Antibody Fv variants against a bacterial Mrr-like domain

The target was a bacterial restriction system protein containing an Mrr-like N-terminal domain, and the sequence used may cover just one domain of it. The site lay mostly on helices, with an adjoining loop region, and mixed aromatic side chains with polar and charged ones.

Target sequence: MNRNDLPNILYDTLDQLGGKADIVSVCKYIWEHYQTQLEHSENLFYTWQYDIRWAATELRKLGKMESAKVSSRGIWKINNRS

Starting Fv: VH: QVQLQESGPGLVKPSETLSLTCTVSGFSVSSYNLHWVRQAPGKGLEWLGVILHIGAAHYNTPFTSRLTISVDTSKNQFSLKLSSVTAADTAVYYCARSEAGSGFHWGQGTLVTVSS VL: EIVLTQSPDFQSVTPKEKVTITCRASQSFDEALHWYQQKPDQSPKLLIKHDTILESGIPSRFSGSGSGTDFTLTINSLEAEDAATYYCQQVFSLPLTFGQGTKLEIK

Here is the predicted structure of the unmutated complex.
Amino acid sequence: MNRNDLPNILYDTLDQLGGKADIVSVCKYIWEHYQTQLEHSENLFYTWQYDIRWAATELRKLGKMESAKVSSRGIWKINNRS
Amino acid sequence: QVQLQESGPGLVKPSETLSLTCTVSGFSVSSYNLHWVRQAPGKGLEWLGVILHIGAAHYNTPFTSRLTISVDTSKNQFSLKLSSVTAADTAVYYCARSEAGSGFHWGQGTLVTVSS
Amino acid sequence: EIVLTQSPDFQSVTPKEKVTITCRASQSFDEALHWYQQKPDQSPKLLIKHDTILESGIPSRFSGSGSGTDFTLTINSLEAEDAATYYCQQVFSLPLTFGQGTKLEIK
Repeated sequence: MNRNDLPNILYDTLDQLGGKADIVSVCKYIWEHYQTQLEHSENLFYTWQYDIRWAATELRKLGKMESAKVSSRGIWKINNRS
Repeated sequence: QVQLQESGPGLVKPSETLSLTCTVSGFSVSSYNLHWVRQAPGKGLEWLGVILHIGAAHYNTPFTSRLTISVDTSKNQFSLKLSSVTAADTAVYYCARSEAGSGFHWGQGTLVTVSS
Repeated sequence: EIVLTQSPDFQSVTPKEKVTITCRASQSFDEALHWYQQKPDQSPKLLIKHDTILESGIPSRFSGSGSGTDFTLTINSLEAEDAATYYCQQVFSLPLTFGQGTKLEIK
């Protein structure tokens, strides 16, 4: 696993959590379900809880996640569960 | 009630190792990200590093060769060791906790003076 | 590394006035800026989290605004107890960084 895998992981996580979740809940889910992959990911193992915000920015650029200006702050929501 | 308390020697000689312990109550060190921050007298806040709840540490670039952060889950404590100190390392040292990049909950701070 | 630049460095203000402190980031981000208050000889205290969210127990005269590279802390109707140094912090990427601080004094 590397940094570039995080946007897809984030999208899938939000989808599994019902299409929206707070940032802490997202991080708890990712740890519960991707722990082994994170443990074998070298640098990302130490940085992923911060890199997940970069992943959210990437999803917003792609139109896959709702803009920070539209959502409640601290709640991440995917667009059109496509 | 969540509390963090720094402890350790207030005076350290140049070239020696600065060693501090943060004792926490109201939470488990294994459940949070744990930080050290320092503040030189009259200066701003400088982030030193973090240890993740799983024992993985990340240090600010100037400190990668001198800084070690570790956790002792049995004592509900985490610690800082800064080797080869100089007068420039004189500061108030804070421990803190966070969740997933949330805001910090801070300890009280302890002054460490590096002097002959 | 993300550099945070606060403005002003120092401000002397009269009670009941509105105070605005700015934080400019060297890179754009959202939901990753926190504001702290530090009174003399005390630890920093969290005021505002995730750009705009008021921390529980903080008076409503404090508010946060902004996004991207430009963030603002506002104190509506300043009180004497608000004399302190204020810091912004980014938690977008490691290493975590703080602004240089803004010292407020009461006239």

Binder residues carry H: for the heavy chain or L: for the light chain, target residues have no prefix, and numbering is sequential along each chain. However plausible, the structures and binding effects described here were computed, not measured.

The first design made the replacement H:A100→E in CDR-H3, where alanine rested against C27 and hydrogen-bonded to R53 through its backbone. Predicted affinity fell relative to the start. No reliable pose emerged, but a long, charged glutamate probably fitted poorly where a methyl group had met the target.

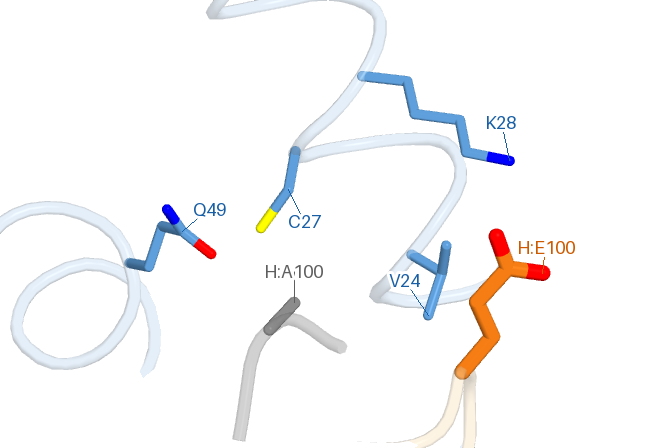
H:A100→E is overlaid on the earlier pose near V24, C27, K28 and Q49, with the old side chain gray, the new one orange and target residues blue. The close-ups each come from a single predicted structure, whose polar contacts are dashed; the description keeps to bonds found in a majority of the models.

Next, H:I54→F was paired with H:S98→I. The CDR-H2 isoleucine lay against W31 and F45, while the CDR-H3 serine only grazed Y50. This design ranked lower than the start and could not be placed with confidence. Both replacements added bulk, so crowding was possible at either position.

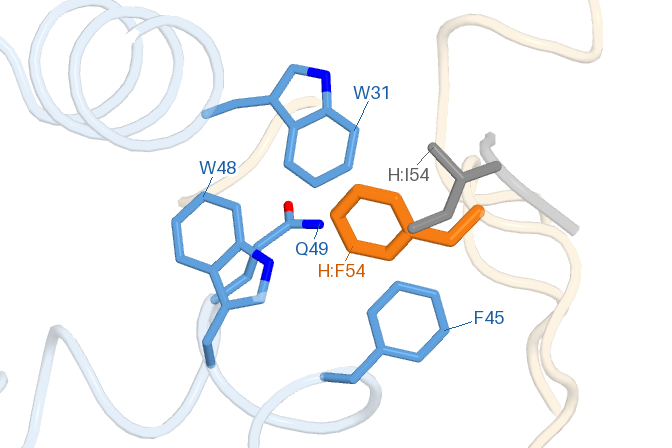
H:I54→F is shown with W31, F45, W48 and Q49.

In CDR-L1, L:D30→W replaced an aspartate that sat against A68. The change was expected to hurt, and its binding geometry was uncertain. The indole may have been too large beside this target loop, or the negative charge may have been useful near a basic surface.

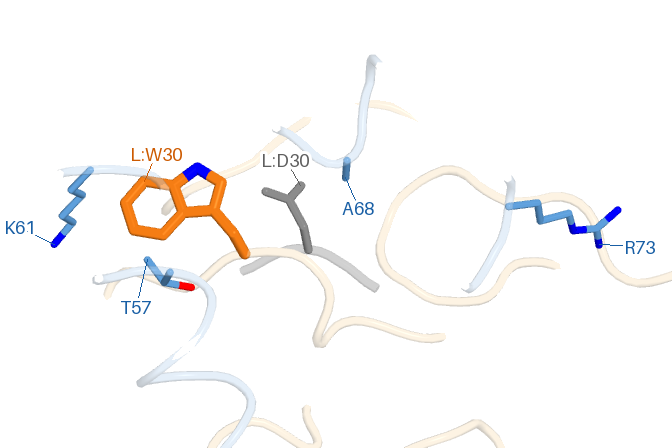
L:D30→W appears beside T57, K61, A68 and R73.

Still working from the start, another design combined H:I54→R and H:A56→V, at CDR-H2 residues that together covered W31, F45 and Y46. Computed binding went down. With no dependable pose, it could only be inferred that added charge, added size or both suited this aromatic patch poorly.

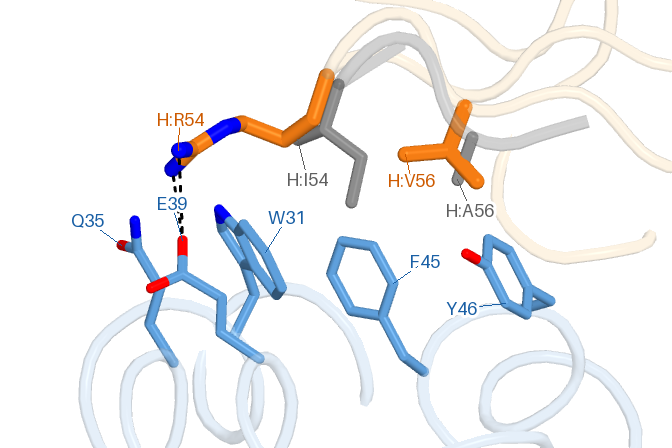
H:I54→R and H:A56→V are drawn with W31, Q35, E39, F45 and Y46.

H:I54→T then changed only the isoleucine touching W31 and F45. Predicted affinity rose, and this design became the current lead. Threonine kept both aromatic contacts, and the neighboring H:H53 gained a hydrogen bond to Q49. A smaller branched side chain may have let the loop settle more comfortably, which would also fit the lower ranks of the designs with phenylalanine or arginine here.

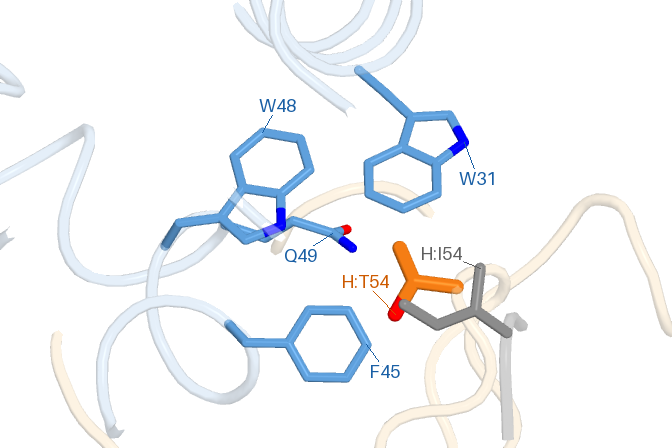
H:I54→T is shown among W31, F45, W48 and Q49.

On that background came H:L52→D and L:F92→V. The CDR-H2 leucine had contacted Y46, and the CDR-L3 phenylalanine had lain against R53 and W54. The pair ranked far lower and yielded no trustworthy pose. Burying a carboxylate near Y46 could have been costly, as could removing a ring from arginine and tryptophan partners, but the two effects were not separated.

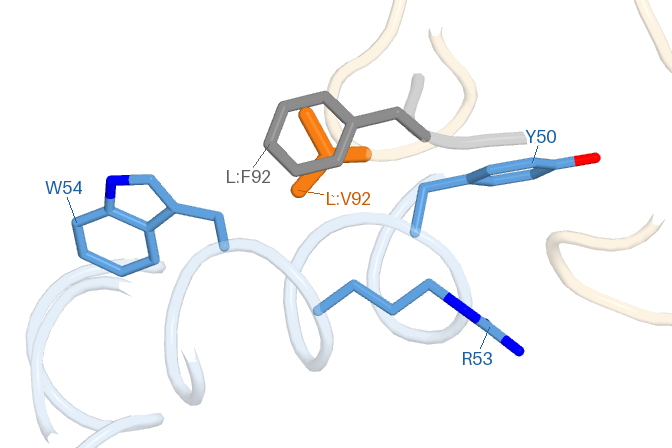
L:F92→V appears with Y50, R53 and W54.

The replacement H:E99→Q neutralized a CDR-H3 glutamate that leaned on V24. Computed binding went up, and glutamine was carried forward. It still touched V24, which H:A100 now reached too, although L:E31 and L:D51 lost their packing against R73. An amide of similar length was probably easier to hold beside a hydrophobic valine than a charged group.

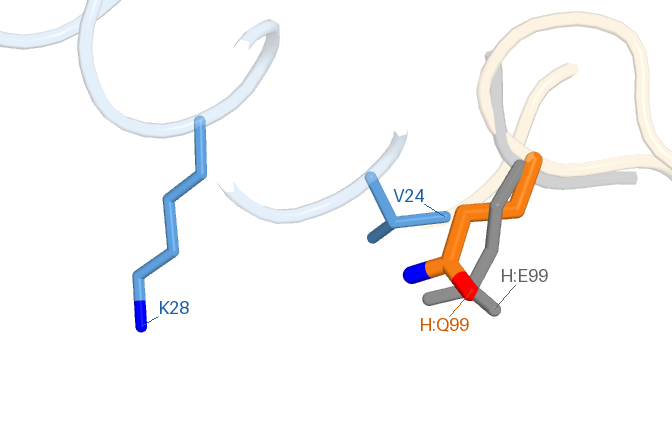
H:E99→Q is drawn next to V24 and K28.

The following design reversed that change at the V24 contact with H:Q99→E and added L:V91→G, at a CDR-L3 valine in marginal contact with Y50 and R53. Together they were expected to hurt. Both positions kept their partners, but H:G101 lost its backbone hydrogen bond to R53. The restored charge likely contributed, given the preceding comparison, and glycine may also have loosened support for the nearby loops.

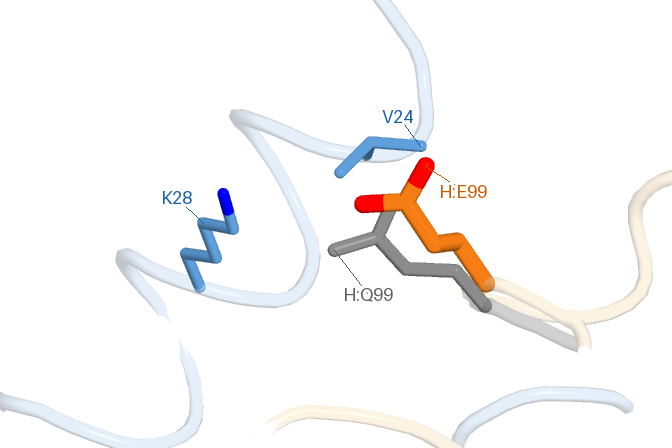
H:Q99→E is drawn next to V24 and K28.

L:F92→Y added a hydroxyl to the ring lying against R53 and W54. It ranked lower than the current lead. Tyrosine met the same two residues, so the contacts did not explain the drop. One possibility was that the hydroxyl shed water without finding a partner.

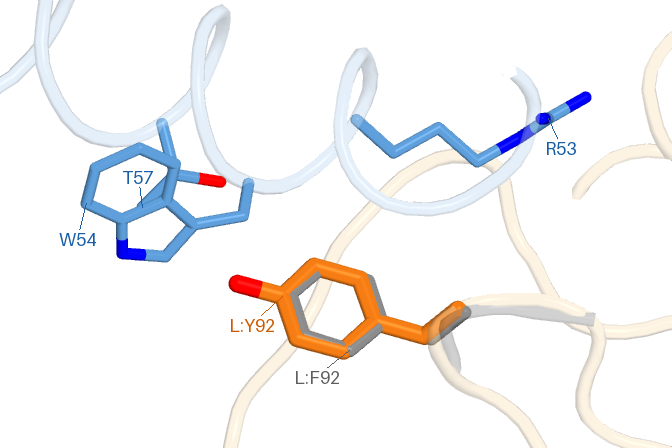
L:F92→Y is shown alongside R53, W54 and T57.

H:A100→N was tried together with L:I53→R. By now the alanine touched both V24 and C27 while its backbone bonded to R53, and the CDR-L2 isoleucine rested on R73. Predicted affinity fell sharply, and the complex could not be modelled reliably. Asparagine may have crowded the alanine's niche, as suspected for glutamate, while the new arginine could have been repelled by R73.

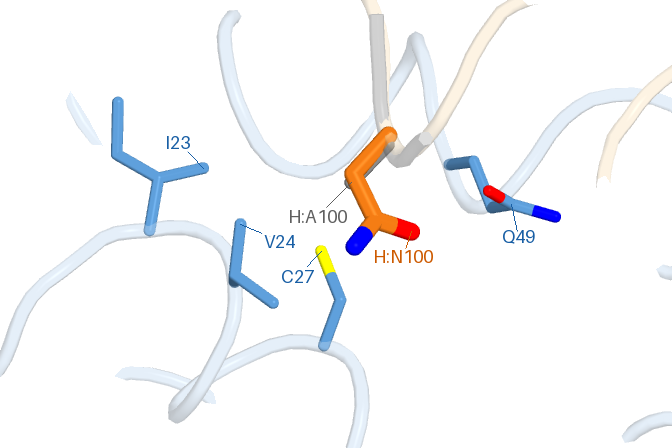
H:A100→N appears among I23, V24, C27 and Q49.

With H:Q99→V, a short hydrophobic residue replaced the glutamine that lay against V24. Computed binding went down by a large margin. Valine scarcely reached V24, and a new backbone hydrogen bond from H:A100 to Q49 did not compensate. Since glutamine and glutamate both made the V24 contact, reach seemed to matter more than hydrophobicity, though branching close to the backbone may also have disturbed the loop.

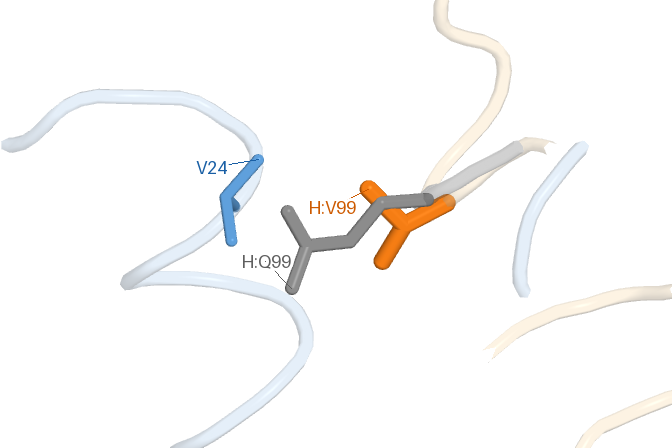
H:Q99→V is shown with V24.

Two light-chain replacements followed, L:E31→I and L:L96→W. The CDR-L1 glutamate had formed a salt bridge with R60, hydrogen-bonded to W76 and the G74 backbone, and bonded to R53 through its own backbone. The CDR-L3 leucine had sat against Y50. This combination was expected to hurt greatly, and no credible pose was obtained. Isoleucine could not reproduce the carboxylate's polar interactions, and tryptophan may have been too bulky beside Y50, so either could have driven the loss.

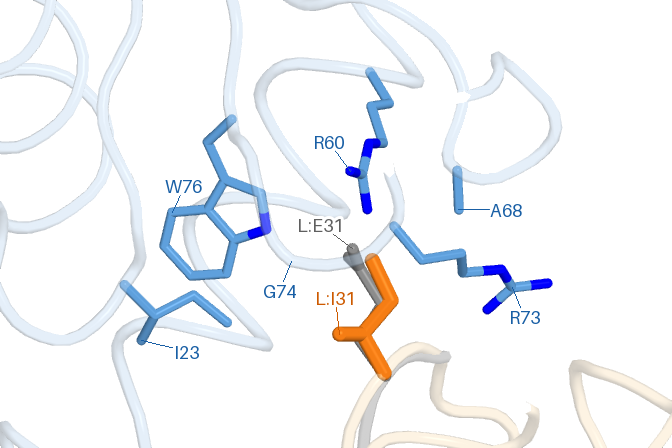
L:E31→I is overlaid on the earlier pose with I23, R60, A68, R73, G74 and W76.

H:H58→Y and L:S93→G changed a CDR-H2 histidine that only brushed Y46 and a CDR-L3 serine that only brushed Y50. The design ranked far higher and became the current lead. Both new residues remained at the fringe of the interface, while L:E31 gained packing against W76. These contacts hardly accounted for so large a gain. An indirect effect on loop shape was plausible, but neither replacement could be credited alone.

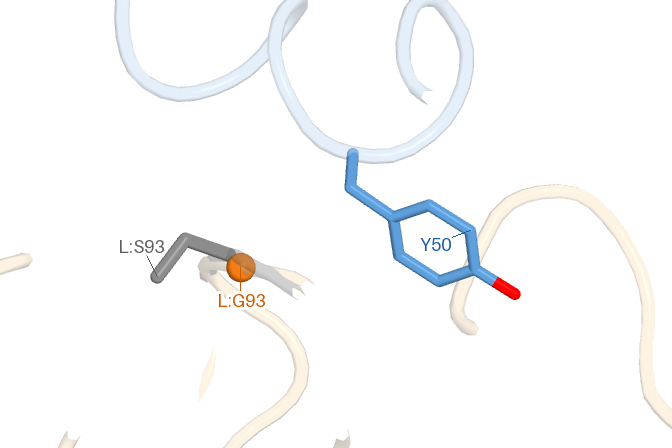
L:S93→G appears beside Y50.

The next design introduced H:L52→S and H:H53→F in CDR-H2. Leucine had touched Y46, while histidine had rested on W31 and hydrogen-bonded to Q49. Predicted affinity rose, and both replacements were kept. Serine now supplied the hydrogen bond to Q49, and phenylalanine spread across W31, W48 and Q49. The pair appeared to divide the work, preserving a polar partner for Q49 while extending the aromatic packing. Leucine was thus dispensable in this setting, suggesting that the earlier H:L52→D design had suffered from its charge or its accompanying replacement.

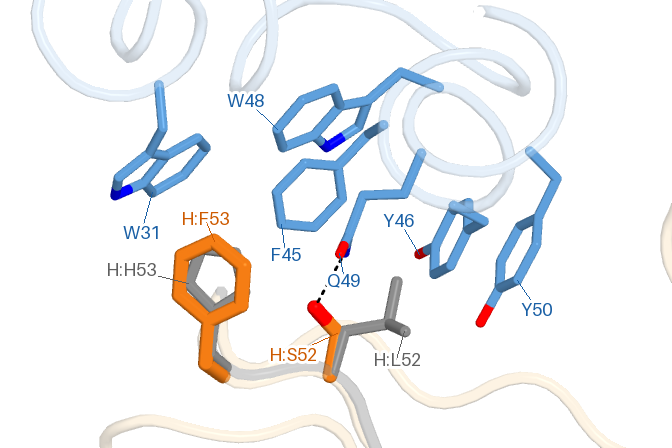
H:H53→F and H:L52→S are drawn with W31, F45, Y46, W48, Q49 and Y50.

H:F53→I exchanged the ring spanning W31, W48 and Q49 for a branched aliphatic side chain. Computed binding went down, so the current lead kept phenylalanine. Isoleucine reached only W31, and H:S52 lost its hydrogen bond to Q49. The broad ring probably both covered the tryptophans and helped position the neighboring serine.

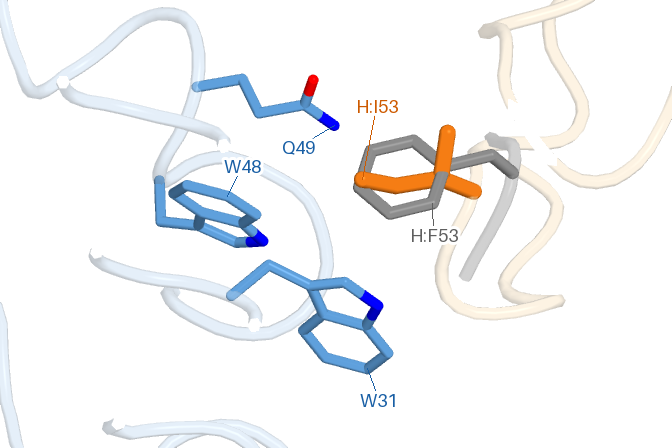
H:F53→I is shown against W31, W48 and Q49.

The best design overall carried H:L52→S, H:H53→F, H:I54→T, H:H58→Y, H:E99→Q and L:S93→G. It ranked far higher than the start, and its interface was predicted with confidence.

Final Fv: VH: QVQLQESGPGLVKPSETLSLTCTVSGFSVSSYNLHWVRQAPGKGLEWLGVISFTGAAYYNTPFTSRLTISVDTSKNQFSLKLSSVTAADTAVYYCARSQAGSGFHWGQGTLVTVSS VL: EIVLTQSPDFQSVTPKEKVTITCRASQSFDEALHWYQQKPDQSPKLLIKHDTILESGIPSRFSGSGSGTDFTLTINSLEAEDAATYYCQQVFGLPLTFGQGTKLEIK

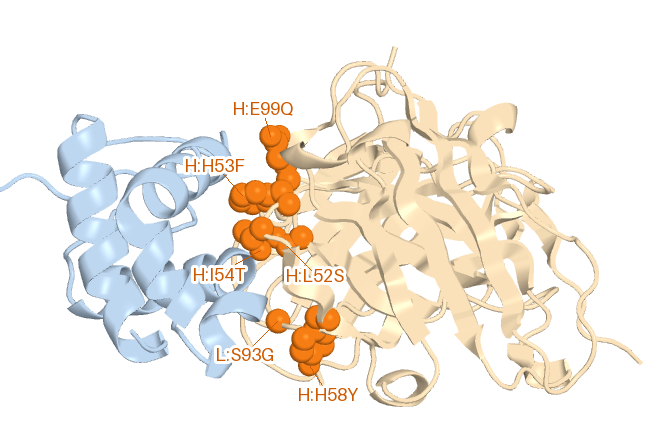
The whole final complex is shown with the target pale blue, the binder pale orange and the side chains that differ from the start as orange spheres.

On the heavy chain, the predictions favored one aromatic ring flanked by small residues over the patch formed by W31, F45, Y46 and W48. H:F53 supplied the ring, H:T54 and H:A56 packed compactly nearby, and H:S52 and H:N33 offered neutral hydrogen-bonding groups to Q49. CDR-H3 fared best with a long, uncharged H:Q99 at V24 and a small H:A100 against V24 and C27, while the backbone of H:A100 and H:G101 engaged R53.

On the light chain, the favored design kept an acidic L:E31 for R60 and W76, a hydrogen bond from L:H50 to R53, and a hydroxyl-free ring at L:F92 against R53 and W54. Aliphatic residues completed the surface, with L:I53 on R73, L:L94 on T47 and Y50, and L:L96 on Y50. H:Y58 and L:G93 were favored as a pair despite little direct contact.

The predictions argued against glutamate at H:100, glutamate or valine at H:99, isoleucine at H:53, tyrosine at L:92 and tryptophan at L:30. Less certainly, because the evidence came from paired replacements, they also discouraged added bulk or charge at H:52, H:54 and H:56, a positive charge facing R73, a larger residue at L:96, and loss of the L:E31 carboxylate or the L:F92 ring.